The target is a bacterial ANTAR domain-containing protein: MEIPERRGQAKQEDGDRKPHLTETEDENKRIRRLQIMMNMVTSVLSQEDMSLEEAMELVANAKRAALAMFPDKELAYDLIYKPRLQRLLRERFRLQ

The starting antibody Fv, numbered sequentially along each chain: VH: QITLKESGPTLVKPTQTLTLTCTFSGFSFSTGDEAMSWIRQPPGKALEWLASIFYNDEELYNPSLKSRLTVTKDTSKNQVVLTMTNMDPVDTATYYCARLSSDDFDYWGQGTLVTVSS VL: DIQMTQSPSSLSTSVGDRVTITCRASQDIGIDLAWYQQKPGKAPKLLIYDASRLNSGVASRFSGSGSGTDFTFTISSLQPEDVATYFCQQLNITSWTFGQGTKLEIK

The predicted pose of the binder on its target:
Amino acid sequence: MEIPERRGQAKQEDGDRKPHLTETEDENKRIRRLQIMMNMVTSVLSQEDMSLEEAMELVANAKRAALAMFPDKELAYDLIYKPRLQRLLRERFRLQ
Amino acid sequence: QITLKESGPTLVKPTQTLTLTCTFSGFSFSTGDEAMSWIRQPPGKALEWLASIFYNDEELYNPSLKSRLTVTKDTSKNQVVLTMTNMDPVDTATYYCARLSSDDFDYWGQGTLVTVSS
Amino acid sequence: DIQMTQSPSSLSTSVGDRVTITCRASQDIGIDLAWYQQKPGKAPKLLIYDASRLNSGVASRFSGSGSGTDFTFTISSLQPEDVATYFCQQLNITSWTFGQGTKLEIK
Repeated sequence: MEIPERRGQAKQEDGDRKPHLTETEDENKRIRRLQIMMNMVTSVLSQEDMSLEEAMELVANAKRAALAMFPDKELAYDLIYKPRLQRLLRERFRLQ
Repeated sequence: QITLKESGPTLVKPTQTLTLTCTFSGFSFSTGDEAMSWIRQPPGKALEWLASIFYNDEELYNPSLKSRLTVTKDTSKNQVVLTMTNMDPVDTATYYCARLSSDDFDYWGQGTLVTVSS
Repeated sequence: DIQMTQSPSSLSTSVGDRVTITCRASQDIGIDLAWYQQKPGKAPKLLIYDASRLNSGVASRFSGSGSGTDFTFTISSLQPEDVATYFCQQLNITSWTFGQGTKLEIK
């Protein structure tokens, strides 16, 4: 069944091993989606005219979207991405 | 002053389970601002992250090794423990304890060389 | 998994020279990249985080740049104490990957 997709993206053969590949592919898609979102948020915070209130709302929405993709990773998000976003807010709005 | 120190066996036979302990001091491991981590380096090769643990027992594992790894902590002793099952000669490496803070590994232990051979 | 490819694998140059090391990611990692220095028999030391930000206490001759997939680490004027292996590292919410390193020597 999945052999025709081997030229593009084939599933293989041994028919009961496909779930492992599917789970890995789903996680990789979510990782890429998160990276695209973080690139966009970083760009908007660095370059667009917006109020501090609008910027804080964007940062909050970014976290909500990230945890929708990775619901069990809140502390990892807060350790990896939150400091960067907080620094961008401080620099953009000259917070003390 | 922040310090991290690895302890455990330096020689392990194939198929045995490795248990390493990291003892840390100089910071409170009581908020989400840090994760204690295990990283290894085979001789002459790249570093490989293994596992991390937060104060609330949230755990992260290298996906390629997840089935062999367990990380736990004992905050009353300022210790984090790595268990790695089914050791093989390719697992010979220096094993480091490191602190992940602000998205980077900012403090490292001296490392301990673990040799896996019959 | 994200792969990090570093070049060159080794480099020999003179005190005072400008040193450039590159790191390439197998997919877009934004600015999620750090640079480390490791001297023989010692643990790695963080130099640069977020691709370009100098860690506290690190000499200003060290710098980093880049975003996306291509990153550059620079020593503006090589000093004798800079003999070490340098490597990049990516991290994201699920995994962390290191480059294989560049061994830097002085002629």

Nothing here is measured in a lab: every structure and outcome is a computer prediction.

## Candidate 1: H:E34V

H:Glu34 in CDR-H1 only grazes Leu79 (H: and L: mark the binder's heavy and light chains; target residues have no prefix). What's your call on H:E34V: keep, cut or indifferent?

Result: Keep; predicted binding improves, making this the running best. Valine also just grazes Leu79, so the contacts don't explain the gain.

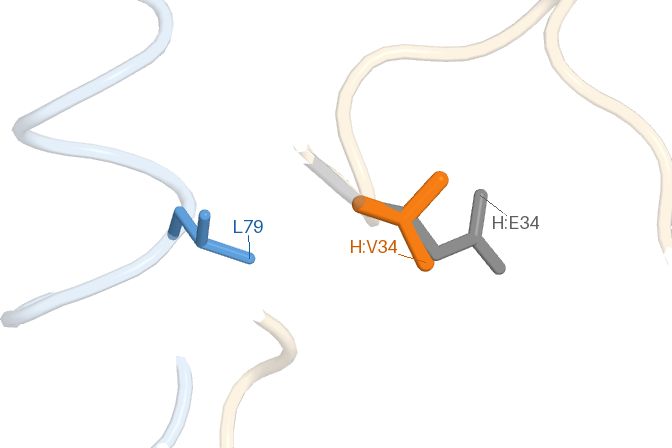
H:E34V beside Leu79, with the old side chain gray, the new one orange and the target blue. Dashes in these pictures mark polar contacts in a single prediction; the description keeps to bonds found in a majority of the models.

## Candidate 2: H:E58Y

H:Glu58 in CDR-H2 rests against Lys73 and Leu75 and hydrogen-bonds to the backbone of Leu75 and Ala76. How does H:E58Y compare with the running best?

Result: It probably underperforms by a wide margin and is dropped. No reliable pose emerges, but tyrosine may be a poor substitute for a carboxylate that accepts backbone hydrogen bonds.

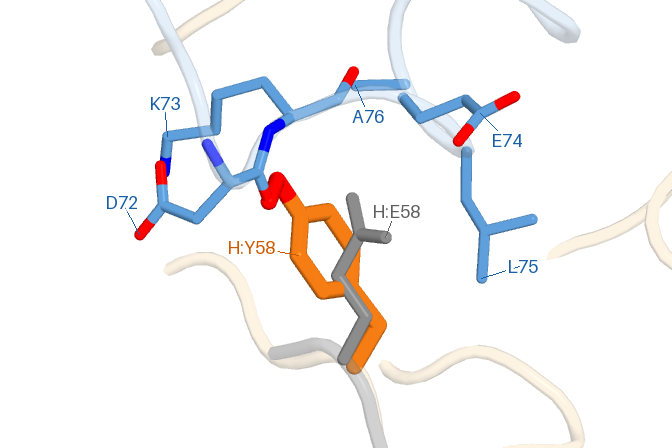
H:E58Y with target residues Asp72 through Ala76.

## Candidate 3: H:L100I

H:Leu100 in CDR-H3 leans on Leu79. Would you expect H:L100I to help the binder engage?

Result: Yes, it is predicted to help, and it carries forward. Isoleucine keeps the contact, L:Trp96 now reaches Leu79 too, and H:Asp103 gains a salt bridge to Arg87. Branching nearer the backbone may settle the loop against this helix.

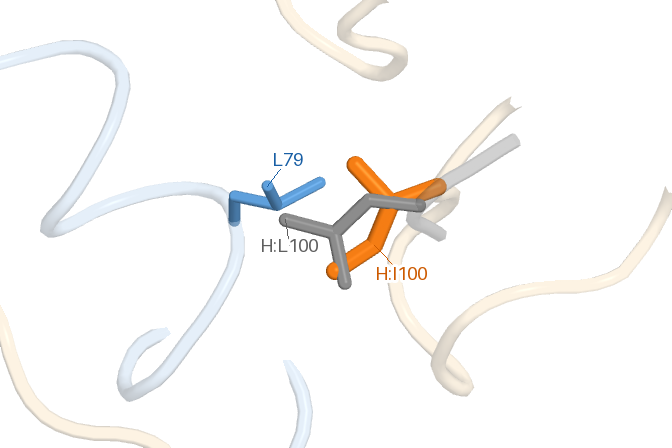
H:L100I next to Leu79.

## Candidate 4: L:I93P

L:Ile93 in CDR-L3 nestles among Leu34, Phe70, Lys73, Tyr77 and Tyr81, with a backbone hydrogen bond to Tyr81. Any binding benefit from L:I93P?

Result: None; it's a large predicted liability. Proline touches Leu34, Ile80 and Tyr81, and L:Asp32 gains a hydrogen bond to Tyr81, but L:Trp96 loses Ile80. Proline probably fills the pocket poorly, and it has no backbone NH to donate.

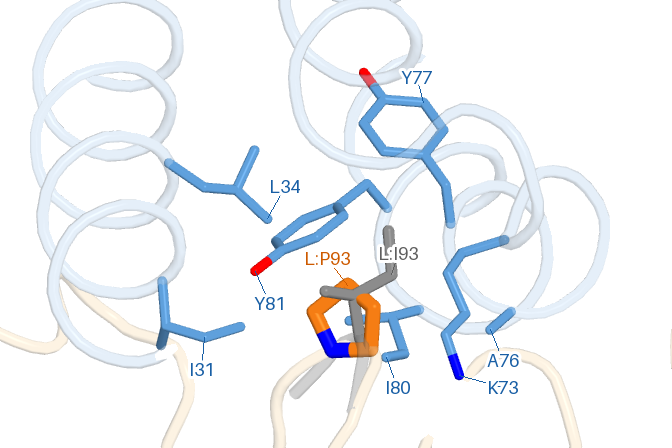
L:I93P among Leu34, Tyr77, Ile80 and Tyr81.

## Candidate 5: H:E58W

H:Glu58 now contacts Asp72, Lys73 and Leu75 and hydrogen-bonds to the backbone from Glu74 to Ala76. Is H:E58W a keep, a cut or a matter of indifference?

Result: Cut; predicted binding worsens sharply. The pose is uncertain, but as with tyrosine, a bulky ring seems ill-suited to this stretch of backbone.

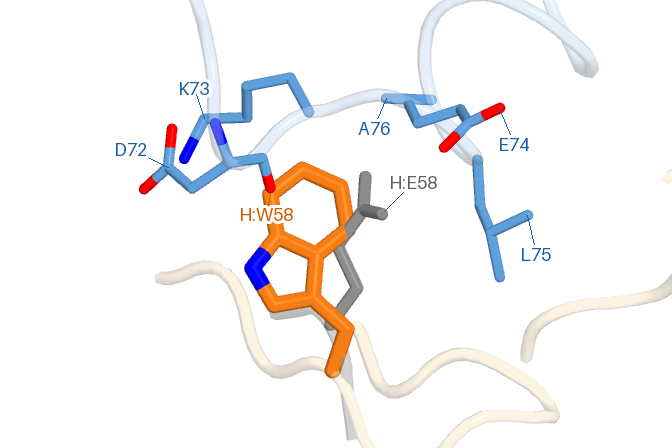
H:E58W laid onto the earlier design's pose, with Asp72 through Ala76.

## Candidate 6: L:D50W

L:Asp50 in CDR-L2 forms a salt bridge with Arg87. How does L:D50W measure up?

Result: It probably about matches the running best, which stays unchanged. Tryptophan lies against Pro83, Arg84 and Arg87, perhaps making up for the salt bridges to Arg87 lost both here and at H:Asp103.

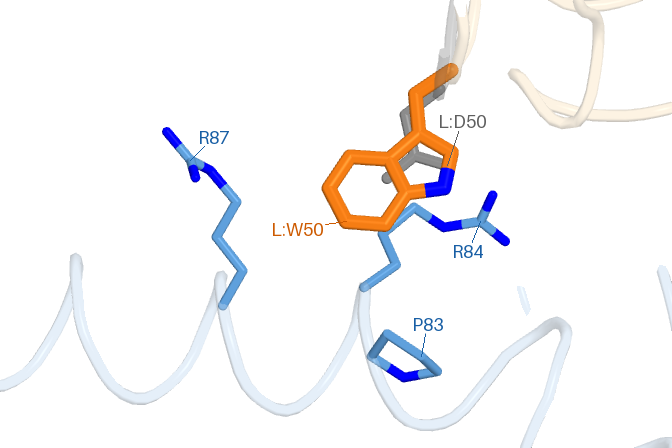
L:D50W with Pro83, Arg84 and Arg87.

## Candidate 7: L:I29V

L:Ile29 in CDR-L1 just brushes Gln35. Should L:I29V help engagement?

Result: No, predicted engagement seems unaffected, so isoleucine stays. Valine brushes Gln35 too and, being similarly hydrophobic, likely does the same job, although H:Asp103 loses its bridge to Arg87.

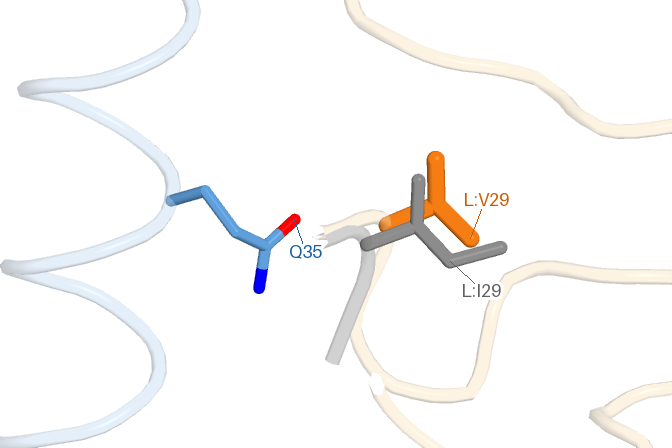
L:I29V near Gln35.

## Candidate 8: L:I31R

L:Ile31 in CDR-L1 sits against Arg84. Is there any benefit from L:I31R?

Result: Yes, a predicted benefit, and a new running best. The new arginine makes no consistent target contact. However, H:Asp103 gains packing and a salt bridge with Arg84, plus a backbone hydrogen bond with Leu79, while CDR-H2 gives up some contact with Lys73 and Leu75. Removing isoleucine may free Arg84 to meet H:Asp103.

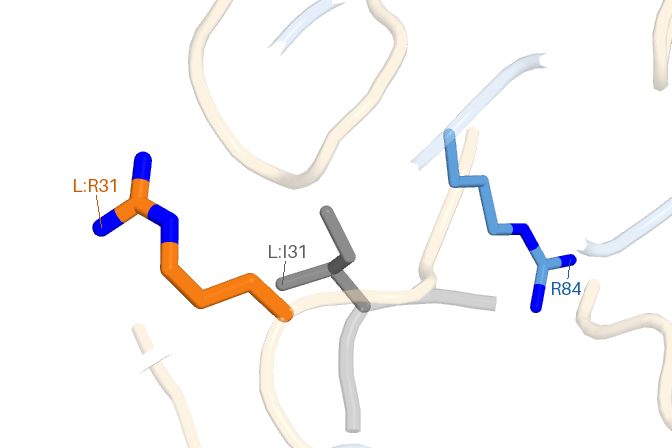
L:I31R with Arg84.

## Candidate 9: L:I93V

L:Ile93 still fills its pocket between Leu34, Phe70, Lys73, Tyr77 and Tyr81. Your call on L:I93V: keep, cut or indifferent?

Result: Cut; modelled binding worsens. Valine picks up Ala76 but loses Leu34 and the hydrogen bond to Tyr81. H:Glu58 regains contacts, while L:Leu91 loses its backbone bond to Arg84. The pocket appears to need isoleucine's extra reach.

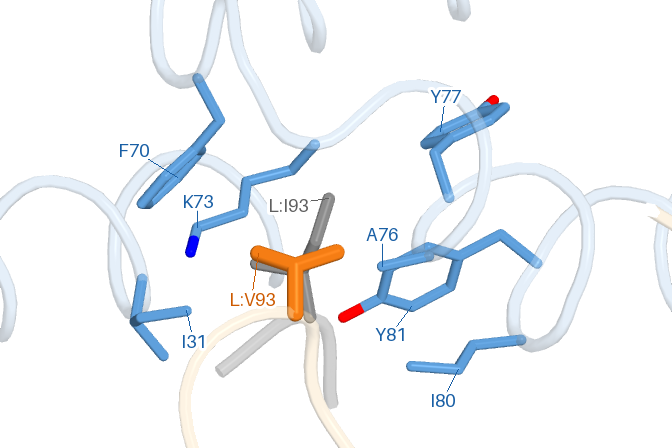
L:I93V among Phe70, Lys73, Ala76, Tyr77 and Tyr81.

## Candidate 10: L:D32W

L:Asp32 in CDR-L1 presses against Arg84 and forms a salt bridge with it. How does L:D32W fare against the running best?

Result: It probably falls far short. Tryptophan touches Met38, Ile80, Tyr81 and Arg84 and hydrogen-bonds to Ile80's backbone. Those gains apparently cannot replace the salt bridge and the backbone bonds lost at H:Asp103 and L:Leu91.

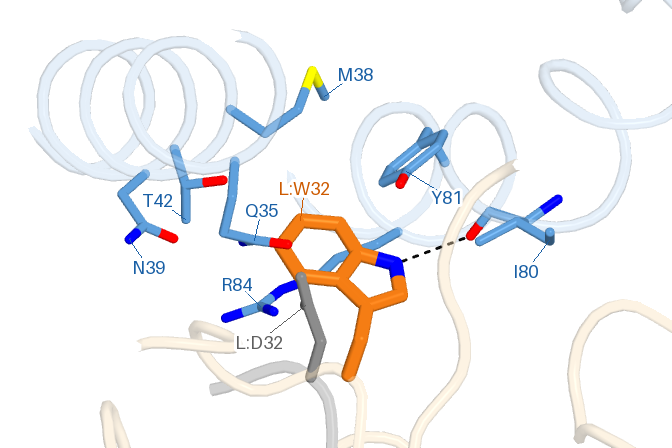
L:D32W with Met38, Ile80, Tyr81 and Arg84.

## Candidate 11: H:L60R

H:Leu60 in CDR-H2 lies against Lys73 and Ala76. Would you expect H:L60R to help?

Result: No, it is predicted to hinder engagement severely. There is no trustworthy pose to inspect, but a positive charge beside Lys73 plausibly trades hydrophobic packing for repulsion.

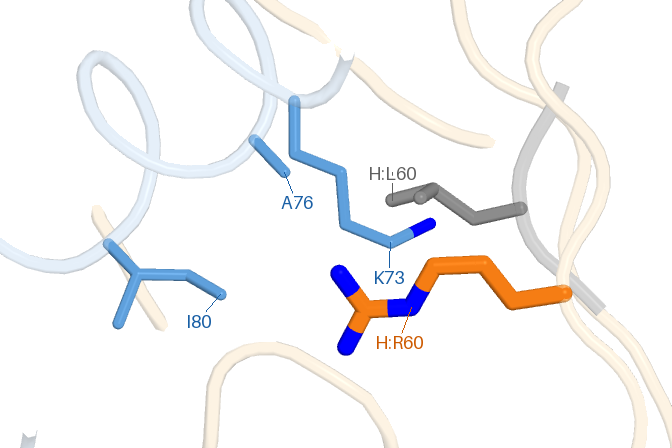
H:L60R with Lys73, Ala76 and Ile80.

## Candidate 12: L:I29T

L:Ile29 still makes only glancing contact with Gln35. Does L:I29T offer any benefit?

Result: None; it's a major predicted liability. Threonine's backbone hydrogen-bonds to Gln35 and L:Asn92 reaches the target's Ile31, but H:Asp103 loses its packing against Arg84. Since similarly sized valine is tolerated, the polar hydroxyl may unsettle the loop.

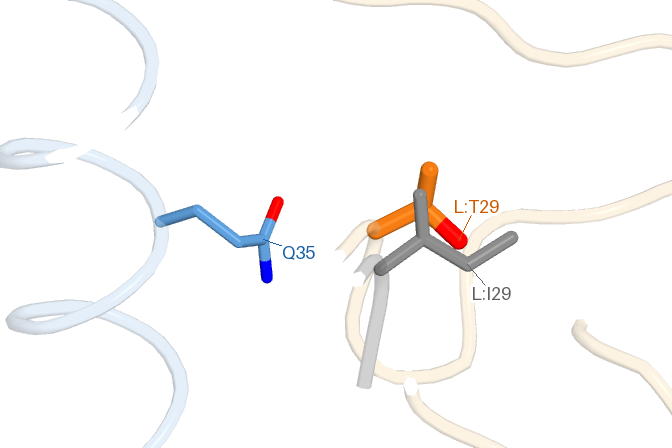
L:I29T beside Gln35.

## Candidate 13: L:Q27E

L:Gln27 in CDR-L1 rests on Arg32. Keep, cut or indifferent on L:Q27E?

Result: Cut; predicted binding drops steeply. Despite its opposite charge, glutamate scarcely reaches Arg32, while L:Ile29 and L:Asp32 gain hydrogen bonds to Gln35. The loop may shift, but the contacts don't explain so large a loss.

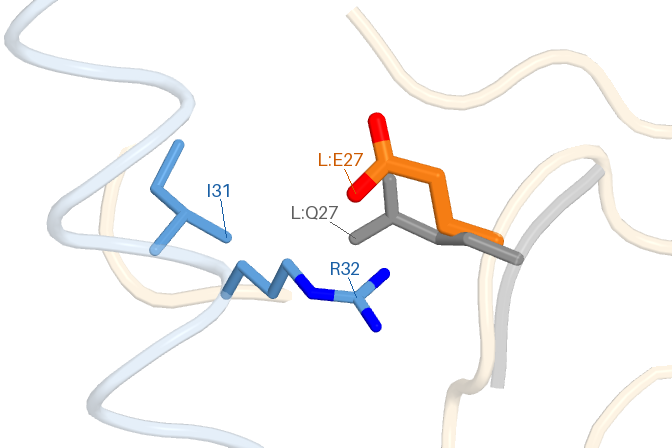
L:Q27E with the target's Ile31 and Arg32.

## Candidate 14: H:Y55W

H:Tyr55 in CDR-H2 leans against Leu75. Where does H:Y55W stand relative to the running best?

Result: Probably far behind. Tryptophan finds no lasting target contact, H:Leu60 loses Lys73 and Ala76, and H:Asp103 no longer packs against Arg84. The larger ring may push CDR-H2 out of position.

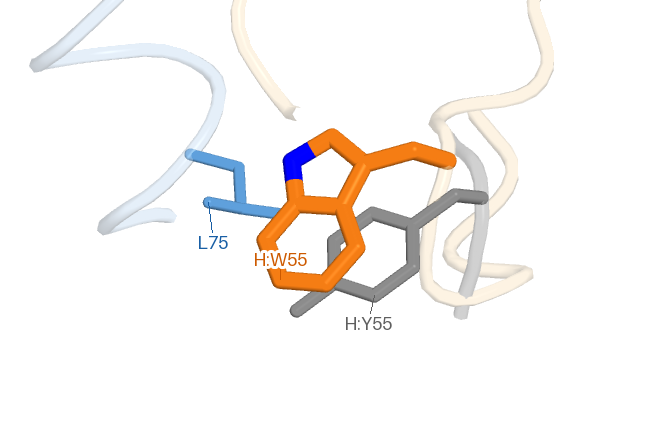
H:Y55W with Leu75.

## Candidate 15: H:E58Y

In the current running best, H:Glu58 touches only Leu75. Would H:E58Y help in this setting?

Result: No, it is again predicted to hinder engagement greatly. Tyrosine contacts Asp72 and Leu75 and hydrogen-bonds to Asp72's backbone, but H:Leu60 loses Lys73 and L:Leu91 loses its bond to Arg84. Fitting a ring here probably disturbs the wider interface.

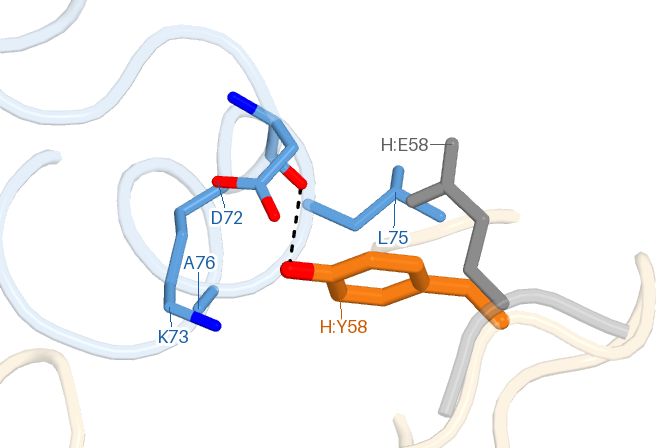
H:E58Y with Asp72, Lys73, Leu75 and Ala76.

## What this target wants

The best design combines H:E34V, H:L100I and L:I31R and is predicted to far outperform the start: VH: QITLKESGPTLVKPTQTLTLTCTFSGFSFSTGDVAMSWIRQPPGKALEWLASIFYNDEELYNPSLKSRLTVTKDTSKNQVVLTMTNMDPVDTATYYCARISSDDFDYWGQGTLVTVSS VL: DIQMTQSPSSLSTSVGDRVTITCRASQDIGRDLAWYQQKPGKAPKLLIYDASRLNSGVASRFSGSGSGTDFTFTISSLQPEDVATYFCQQLNITSWTFGQGTKLEIK

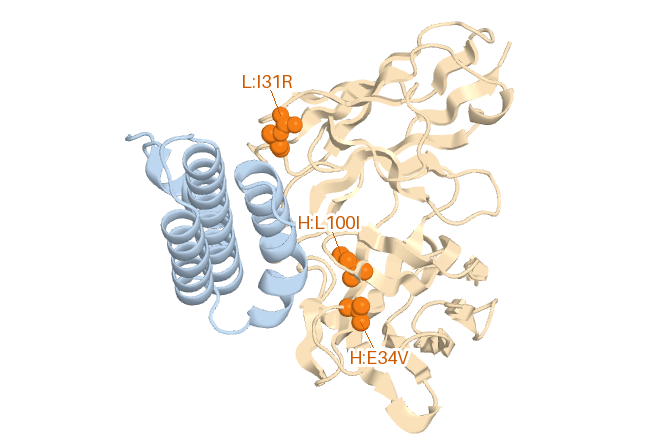
The final complex, with the target pale blue, the binder pale orange and the side chains that differ from the start as orange spheres.

The predictions favor closely fitted hydrophobic side chains along the target's Leu75 to Tyr81 stretch. H:Phe54, H:Tyr55, H:Leu60, H:Ile100, L:Leu91 and L:Trp96 cover this surface, and isoleucine suits the pocket at L:93 better than valine or proline.

They also favor acidic partners for the target's arginines: L:Asp32 for Arg84, and H:Asp103 for both Arg84 and Arg87. L:50 is more forgiving, accepting aspartate or tryptophan. H:Val34 and L:Arg31 are preferred too, apparently for indirect reasons.

The predictions argue against large aromatics at H:58, tryptophan at H:55 or L:32, arginine at H:60, threonine at L:29 and glutamate at L:27. Here, new contacts at one residue seldom pay for disturbing the packing and hydrogen bonds around it.